# Antibody Fv design against ErpA

The target is the bacterial iron-sulfur cluster insertion protein ErpA.

Target sequence: MQLPPIVTPRAYERLSEIGAAEDGKALRVAVEGGGCSGFQYEIKLDEPAGDDLVLEESGEKVVVDPVSLPFLAGATIDFSDELIGARFTIDNPNASSSCGCGTSFSM

Starting Fv, with heavy and light chains each numbered sequentially: VH: QVQLVQSGSELKKPGASVKVSCKASEYNFTDHFMNWVKQAPGQGFEWMGWIYPKVGKPTYAQGFTGRFVFSLDTSVSTAYLQISSLKAEDTATYYCANLNNDGIGYWGQGTTVTVSS VL: DVVMTQTPPSLPVNPGEPASISCRSSQSPLDSYIIVENHWYLQKPGQSPQLLIYKASNRASGVPDRFSGSGSGTDFTLKISWVEAEDVGVYFCSQRLGRLRTFGGGTKLEIK

Here is the predicted structure of the unmutated complex.
């Protein structure tokens, strides 16, 4: 059994601020092979696909493809307002280590 | 062809309320955000915010979070702007608009609200 | 807050002459996810606005090719290669910054 990712209220509010839903876009969170720790996140605006897991609040969407979903079970997708770099972040309980940048991880 | 047809112009006294309608035709009403834009006499445009018909949740621009209410009736593809406690500064032409500008920029004909004692 | 500075505020032009209108926004976006789009509208006397140019340089359907747009980011320009009597009205620039919309103050184009 897989737990879906959790999307924070701040992440959904940021998608609203970006204007994602107005253009029919969602935040796509995917896991690809590679990166400094063996896996890397891909985070981009994209149109939902028919087989995506769709997480939705107030018309804003986060989507995860079926291949990526097991790697993100129980992960928290948030948005950081830090002064140096505002960005979407992933806190992934399935990760055993991560790169200093936070975009790569190992299981 | 997409059309946004607004209700007729209104003359109101301070403290009254007004409800402007905007009926959409020839597109999927629930797929597009409905924007409201204010144009005071002899002035430029102020974006007031939008409502997303699929969700029914409005977003208001700063300065329009109090007396202004966006609403919908999806069964007749109609959006509404309600202004309560009217003030002289609310005298303006109000437009509904689809501002998703991928080559498409539809505006209603405008509804002039005049607030005078 | 984004401030759109549009110049000139008034533009008297002889028929057949070129015209140029510029806009500058006060901010660039701080992250790569925010959608930024620059547009131009014309409001002819007694009418609602109509889209002329979208995404800085694309003419809307039915807009004559004597209208062109250029620029990106904070600075963008509308040009009319020759002005005709039917071009009279108020021109507005607009910027979309994510969900937010800001309009320039307008340029009243008049025939001398």
């Amino acid at each position: 059994m897989q737990l879906p990712p959790i999307v924070t209220p701040r992440a959904y509010e940021r998608l609203s601020e970006i204007g994602a839903a107005e253009d029919g876009k969602a935040l796509r969170v995917a896991v690809e092979g590679g990166g400094c720790s063996g896996f890397q996140y891909e985070i981009k605006l994209d149109e939902p696909a028919g087989d995506d897991l769709v997480l939705e609040e107030s018309g804003e969407k986060v989507v995860v493809d079926p291949v990526s979903l097991p790697f993100l079970a129980g992960a928290t997708i948030d948005f950081s307002d830090e002064l140096i770099g505002a960005r979407f972040t992933i806190d992934n309980p399935n990760a055993s280590s991560s790169c200093g940048c936070g975009t790569s991880f190992s299981m | 062809q997409v059309q946004l047809v607004q209700s007729g112009s209104e003359l109101k006294k301070p403290g009254a309320s007004v409800k402007v309608s905007c009926k959409a035709s020839e597109y999927n009403f629930t797929d597009h955000f409905m924007n409201w834009v204010k144009q005071a006499p002899g002035q430029g445009f102020e974006w007031m915010g939008w409502i997303y018909p699929k969700v029914g949740k409005p977003t208001y621009a700063q300065g329009f979070t109090g007396r202004f209410v966006f609403s919908l009736d999806t069964s007749v593809s109609t959006a509404y702007l309600q202004i309560s406690s009217l003030k002289a500064e609310d005298t303006a032409t109000y437009y509904c608009a689809n501002l998703n500008n991928d080559g498409i920029g539809y505006w209603g004909q405008g509804t002039t609200v005049t607030v005078s004692s | 807050d984004v401030v759109m500075t549009q110049t000139p505020p008034s533009l008297p032009v002889n028929p057949g002459e070129p015209a140029s209108i510029s806009c500058r926004s006060s901010q660039s976006p701080l992250d790569s996810y925010i959608i930024v789009e620059n547009h131009w509208y014309l409001q002819k006397p007694g009418q609602s606005p109509q889209l002329l140019i979208y995404k800085a340089s694309n003419r809307a359907s039915g807009v004559p090719d004597r209208f062109s747009g250029s620029g990106s980011g904070t600075d963008f320009t509308l040009k009319i290669s020759w002005v005709e009597a039917e071009d009279v009205g108020v021109y507005f620039c607009s910027q979309r910054l994510g969900r937010l919309r800001t309009f320039g103050g307008g340029t009243k184009l008049e025939i001398k």

The structures and binding outcomes described here all come from computation, and none has been measured.

Step 1. Light Ile35Trp + light Arg99Leu is expected to be a much weaker binder than the starting design, which remains the template (the best design so far). In the template, light Ile35 rests against target Ile18, while light Arg99 forms a salt bridge with target Glu13, hydrogen-bonds to Ser16 and pairs its backbone with that of Glu17. The variant cannot be placed reliably. Leucine's lack of charge or tryptophan's bulk could be responsible.

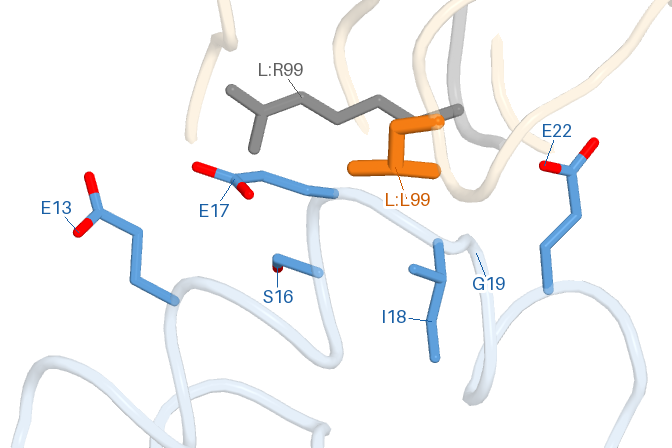
Light Arg99Leu near target Glu13, Ser16 and Glu17, with the old side chain in gray, the new one in orange and target residues in blue. The close-ups each come from a single predicted structure, whose polar contacts are dashed; the description keeps to bonds found in a majority of the models.

Step 2. With light Glu37His, predicted affinity increases, and the variant becomes the template. The glutamate, in CDR-L1, puts a negative charge close to target Asp23, whereas histidine hydrogen-bonds to that residue. Light Arg96 also gains packing against target Glu22. The benefit probably comes from replacing a repelling charge with a hydrogen-bond donor.

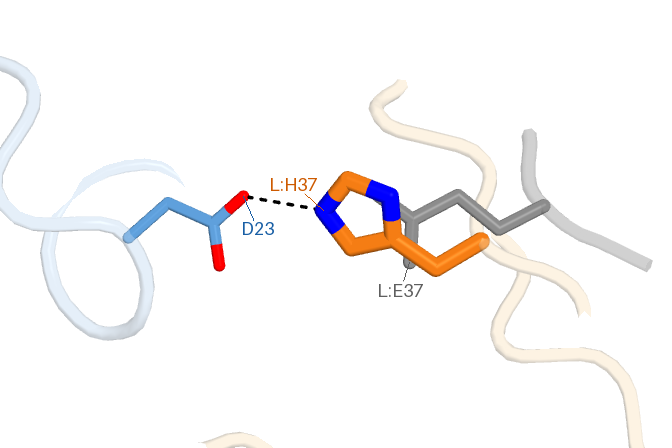
Light Glu37His beside target Asp23.

Step 3. Light Asp31Tyr + light Arg96Gly is far less likely to bind, by the model, and is dropped. The template's light Asp31 forms a salt bridge with target Arg14. Light Arg96, in CDR-L3, bridges to target Glu22 and Asp23 and hydrogen-bonds to the Gly19 backbone. No dependable binding geometry emerges for the variant, plausibly because both changes remove a charge that complements the target.

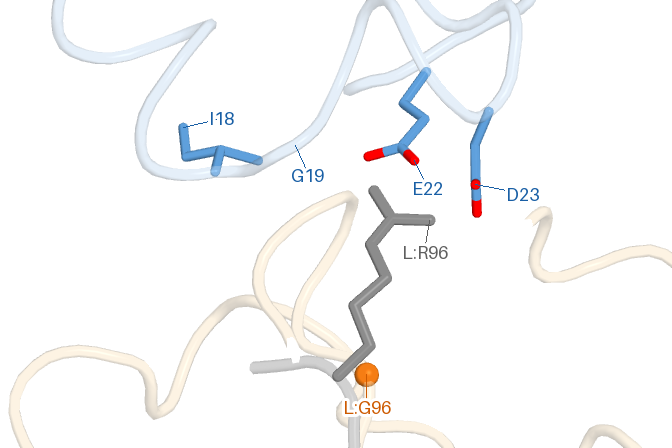
Light Arg96Gly near target Gly19, Glu22 and Asp23, with the variant laid onto the template's pose.

Step 4. Light Ile35Gln + light Ala56Gly comes out ahead in the prediction, and both changes enter the template. Light Ile35 lies against target Ile18, Asp23 and Leu45 and makes a backbone hydrogen bond with Ile18, but the glutamine holds no consistent contact. Light position 56, in CDR-L2, has none with either residue. Light Arg99 gains packing on target Ser16, while light His37 loses its bond to Asp23 and light Arg96 its packing on Glu22. These contacts do not explain the improvement.

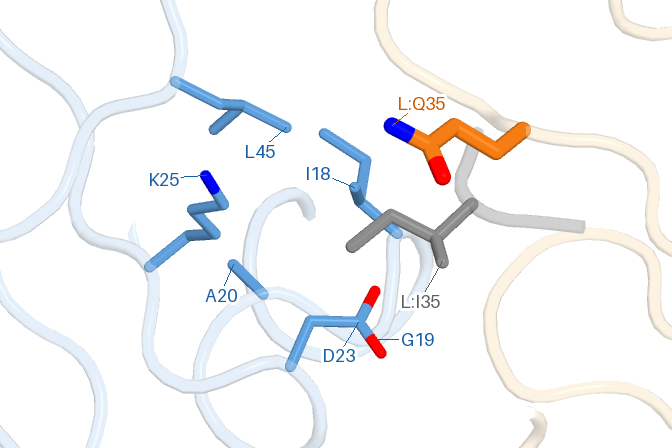
Light Ile35Gln near target Ile18, Asp23 and Leu45.

Step 5. Heavy Val55Leu + light Arg96Asn is a much poorer predicted binder, so the template stands. Heavy Val55, in CDR-H2, sits against target Ser58, and light Arg96 holds Gly19, Glu22 and Asp23. Neither replacement keeps a lasting contact. The Fv shifts, restoring the bond from light His37 to target Asp23 but pulling heavy Phe33 and Trp50 off Glu22. Asparagine is probably too short and too neutral to stand in for arginine, though the leucine may contribute.

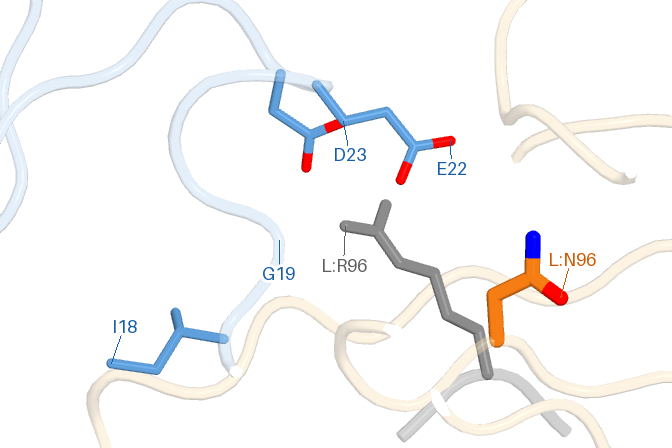
Light Arg96Asn near target Gly19, Glu22 and Asp23.

Step 6. Predicted affinity decreases sharply with heavy Phe33Pro + light Arg96Ser, which is not kept. Heavy Phe33, in CDR-H1, covers target Ala21 and Glu22, so this pair removes both an aromatic surface and a positive charge from around Glu22. Proline may also distort the loop. The model finds no convincing placement for the variant.

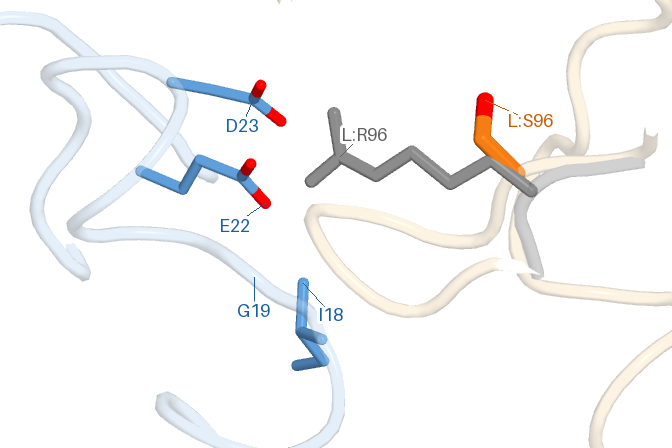
Light Arg96Ser near target Gly19, Glu22 and Asp23, with the variant laid onto the template's pose.

Step 7. Heavy Lys57Asn + light Arg101Ser falls far behind in the prediction and is set aside. Heavy Lys57 only grazes target Ser58, whereas light Arg101 forms a salt bridge with Glu22. The variant's position on the target is uncertain. The lost bridge is the more obvious suspect, but both changes take positive charge away from a binder facing an acidic surface.

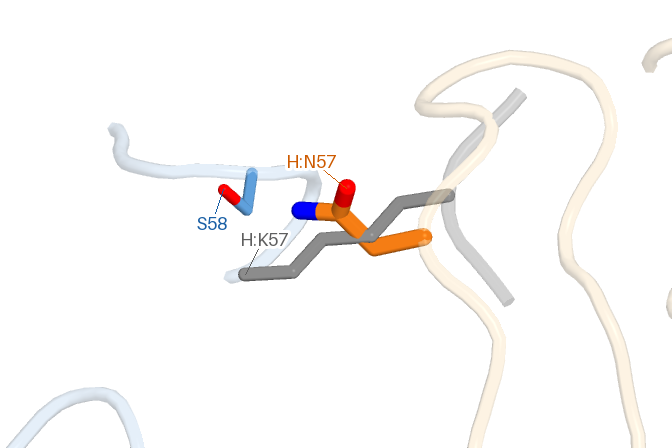
Heavy Lys57Asn near target Ser58, with the variant laid onto the template's pose.

Step 8. Heavy Pro58Leu + light Tyr33Met is expected to be a stronger binder and becomes the template. Light Tyr33 packs against target Ile18, Ile43, Leu45 and Phe88 and hydrogen-bonds to the Ile43 backbone. Methionine gives up that bond and settles against Ile18, Lys44, Leu45 and Phe88, a largely nonpolar patch that may suit its flexible side chain. Heavy position 58 stays out of steady contact, but neighboring heavy Lys57 gains a salt bridge with target Glu13, and light Gln35 now engages Ile18 through packing and a backbone hydrogen bond. Either change could account for the gain.

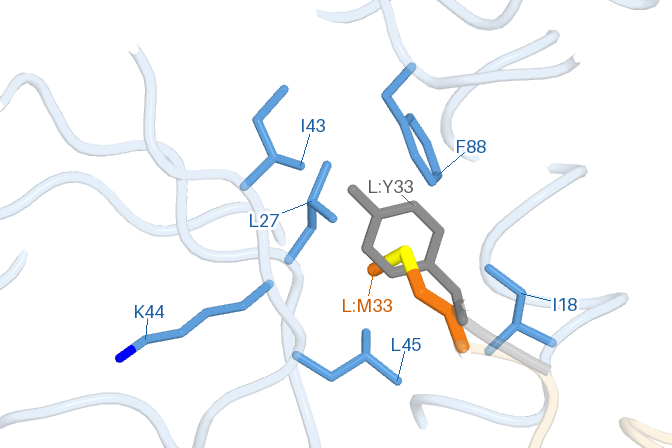
Light Tyr33Met among target Ile18, Ile43, Lys44, Leu45 and Phe88.

Step 9. Heavy Tyr52Gly leaves predicted affinity about level, and the template is retained. The tyrosine merely brushes target Gly59, and glycine makes no regular contact. Heavy Lys57 switches its salt bridge from target Glu13 to Glu60, and heavy Val55 trades packing on Ser58 for a backbone hydrogen bond. The ring appears dispensable.

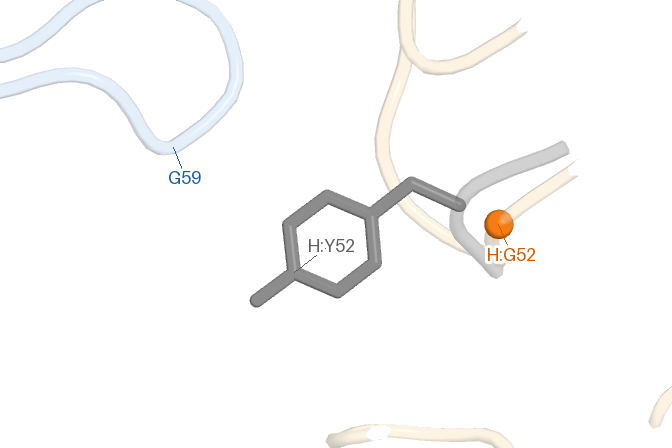
Heavy Tyr52Gly near target Gly59.

Step 10. Light Asp31Gln + light Arg101Lys roughly ties with the template in the prediction and is not adopted. Light position 31 loses its salt bridge with target Arg14 and only skims Ala86, while lysine preserves the bridge to Glu22. Light Met33 adds packing on target Leu27 and Ile43, and light Ile34 on Arg14. The Arg14 bridge thus seems optional, which points toward the loss of light Arg96 in step 3, although tyrosine at light position 31 could carry its own cost.

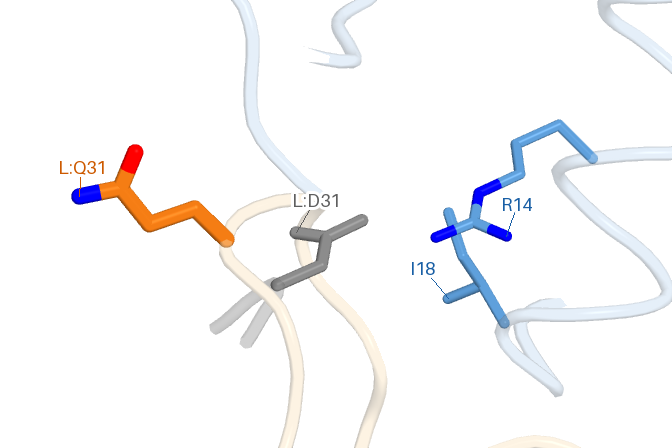
Light Asp31Gln near target Arg14 and Ile18.

Step 11. Heavy Asn101Gln + light Arg96Gln is expected to be a far weaker binder and is discarded. Heavy Asn101, in CDR-H3, hydrogen-bonds to target Asp23, while its replacement leans on Glu22 instead. Light Gln96 hydrogen-bonds to both target Glu22 and Asp23, but cannot reproduce the arginine's salt bridge with Asp23. Neutral hydrogen bonds seem a poor substitute for charge here, though the heavy change may share the blame.

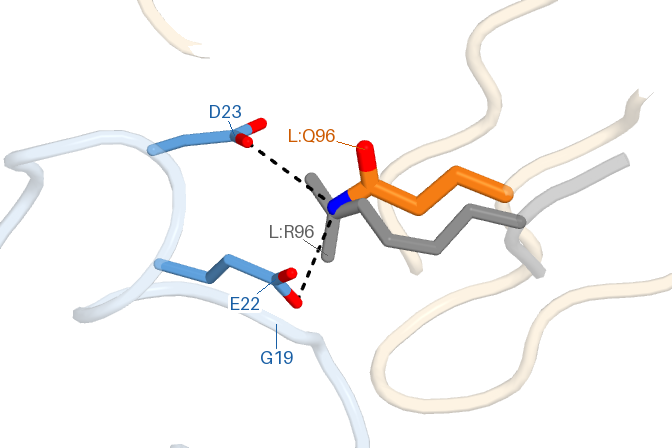
Light Arg96Gln beside target Gly19, Glu22 and Asp23.

Step 12. Light His37Tyr is about as likely to bind as the template, by the model, so histidine stays. Both residues hydrogen-bond to target Asp23, and tyrosine also packs against it. Meanwhile, light Gln35 loses its hold on target Ile18, and light Met33 moves from Leu45 toward Leu27 and Ile43. As in step 2, a donor without negative charge appears to suit this position.

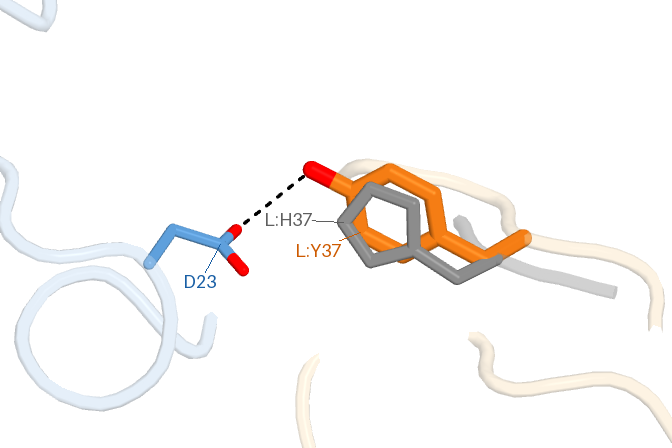
Light His37Tyr beside target Asp23.

Step 13. Light Ile34Gln + light Gly98Thr comes out well behind in the prediction, leaving the template unchanged. Light Ile34 has only glancing contact with target Arg14 and Ile18, and glutamine packs on Ile18. Light Gly98 lies near target Glu17, Ile18, Gly19 and Glu22, but threonine stays near only Glu17. Light Met33 loses its packing on target Ile18, light Gln35 its backbone bond there, and heavy Lys57 its bridge to Glu13. Threonine may crowd a close approach to the helix, or glutamine may displace its neighbors.

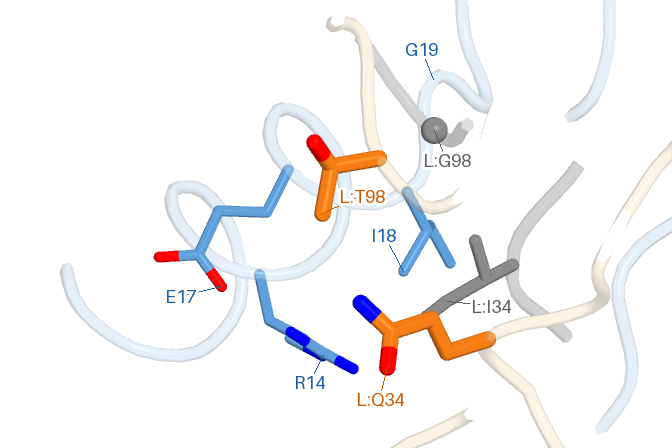
Light Ile34Gln + light Gly98Thr near target Arg14, Glu17, Ile18 and Gly19.

Step 14. Heavy Tyr52Asn + heavy Asn101His makes little difference to predicted affinity and is not carried forward. Heavy position 52 remains marginally in touch with target Gly59. The histidine loses the hydrogen bond to target Asp23, heavy Asp102 comes close to that like charge, and light Gln35 releases Ile18 and Asp23. Added packing by light Met33 on target Leu27 and Ile43 may compensate. That heavy Asn101 can be replaced suggests light Arg96Gln is the costlier change in step 11.

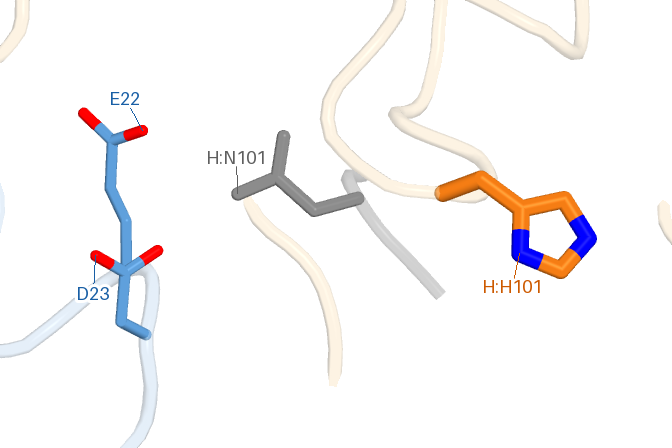
Heavy Asn101His near target Glu22 and Asp23.

Step 15. With light Arg101Lys alone, predicted affinity holds about steady, and the template keeps its arginine. Lysine makes the same salt bridge with target Glu22, and light Arg99 gains packing on Ser16. Either positive side chain seems to serve.

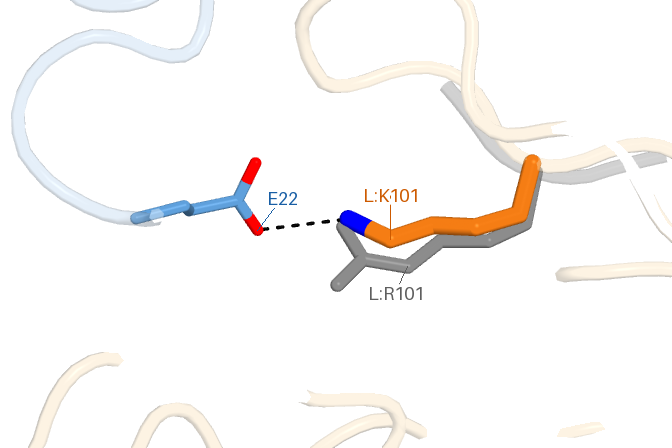
Light Arg101Lys beside target Glu22.

The best design is the template from step 8, carrying heavy Pro58Leu + light Tyr33Met + light Ile35Gln + light Glu37His + light Ala56Gly. It is a far better predicted binder than the start, and its interface is modelled with confidence.

Final Fv: VH: QVQLVQSGSELKKPGASVKVSCKASEYNFTDHFMNWVKQAPGQGFEWMGWIYPKVGKLTYAQGFTGRFVFSLDTSVSTAYLQISSLKAEDTATYYCANLNNDGIGYWGQGTTVTVSS VL: DVVMTQTPPSLPVNPGEPASISCRSSQSPLDSMIQVHNHWYLQKPGQSPQLLIYKGSNRASGVPDRFSGSGSGTDFTLKISWVEAEDVGVYFCSQRLGRLRTFGGGTKLEIK

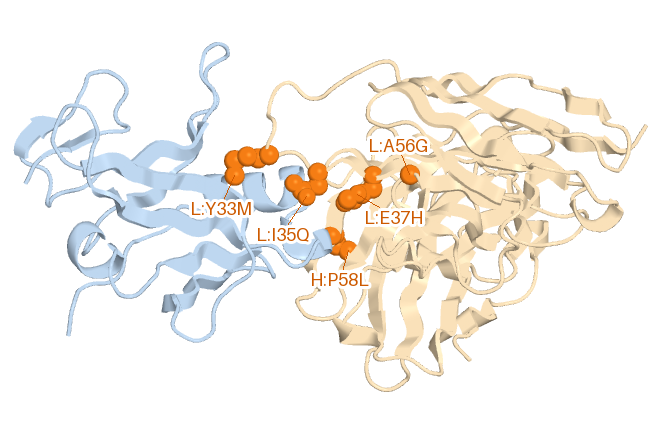
The final complex, with the target in pale blue, the binder in pale orange and side chains that differ from the start as orange spheres.

The predictions favor a binder that meets target Glu13, Glu22 and Asp23 with positive charge from CDR-L3: arginine at light positions 96 and 99, and arginine or lysine at light 101. Every variant that neutralizes one of these fares much worse, although each also carries a second change. Beside target Asp23, light position 37 does better with a donor such as histidine or tyrosine than with glutamate.

The favored design also lays light Met33 on target Ile18, Leu45 and Phe88, pairs the backbone of light Gln35 with Ile18, and keeps heavy Phe33 against Glu22. Heavy position 52 tolerates smaller residues, and the bonds from light Asp31 and heavy Asn101 appear expendable. The predictions argue against placing an acid at light position 37 or stripping charge from CDR-L3 and, less certainly, against disturbing light Ile34 and Gly98 where they approach the target helix.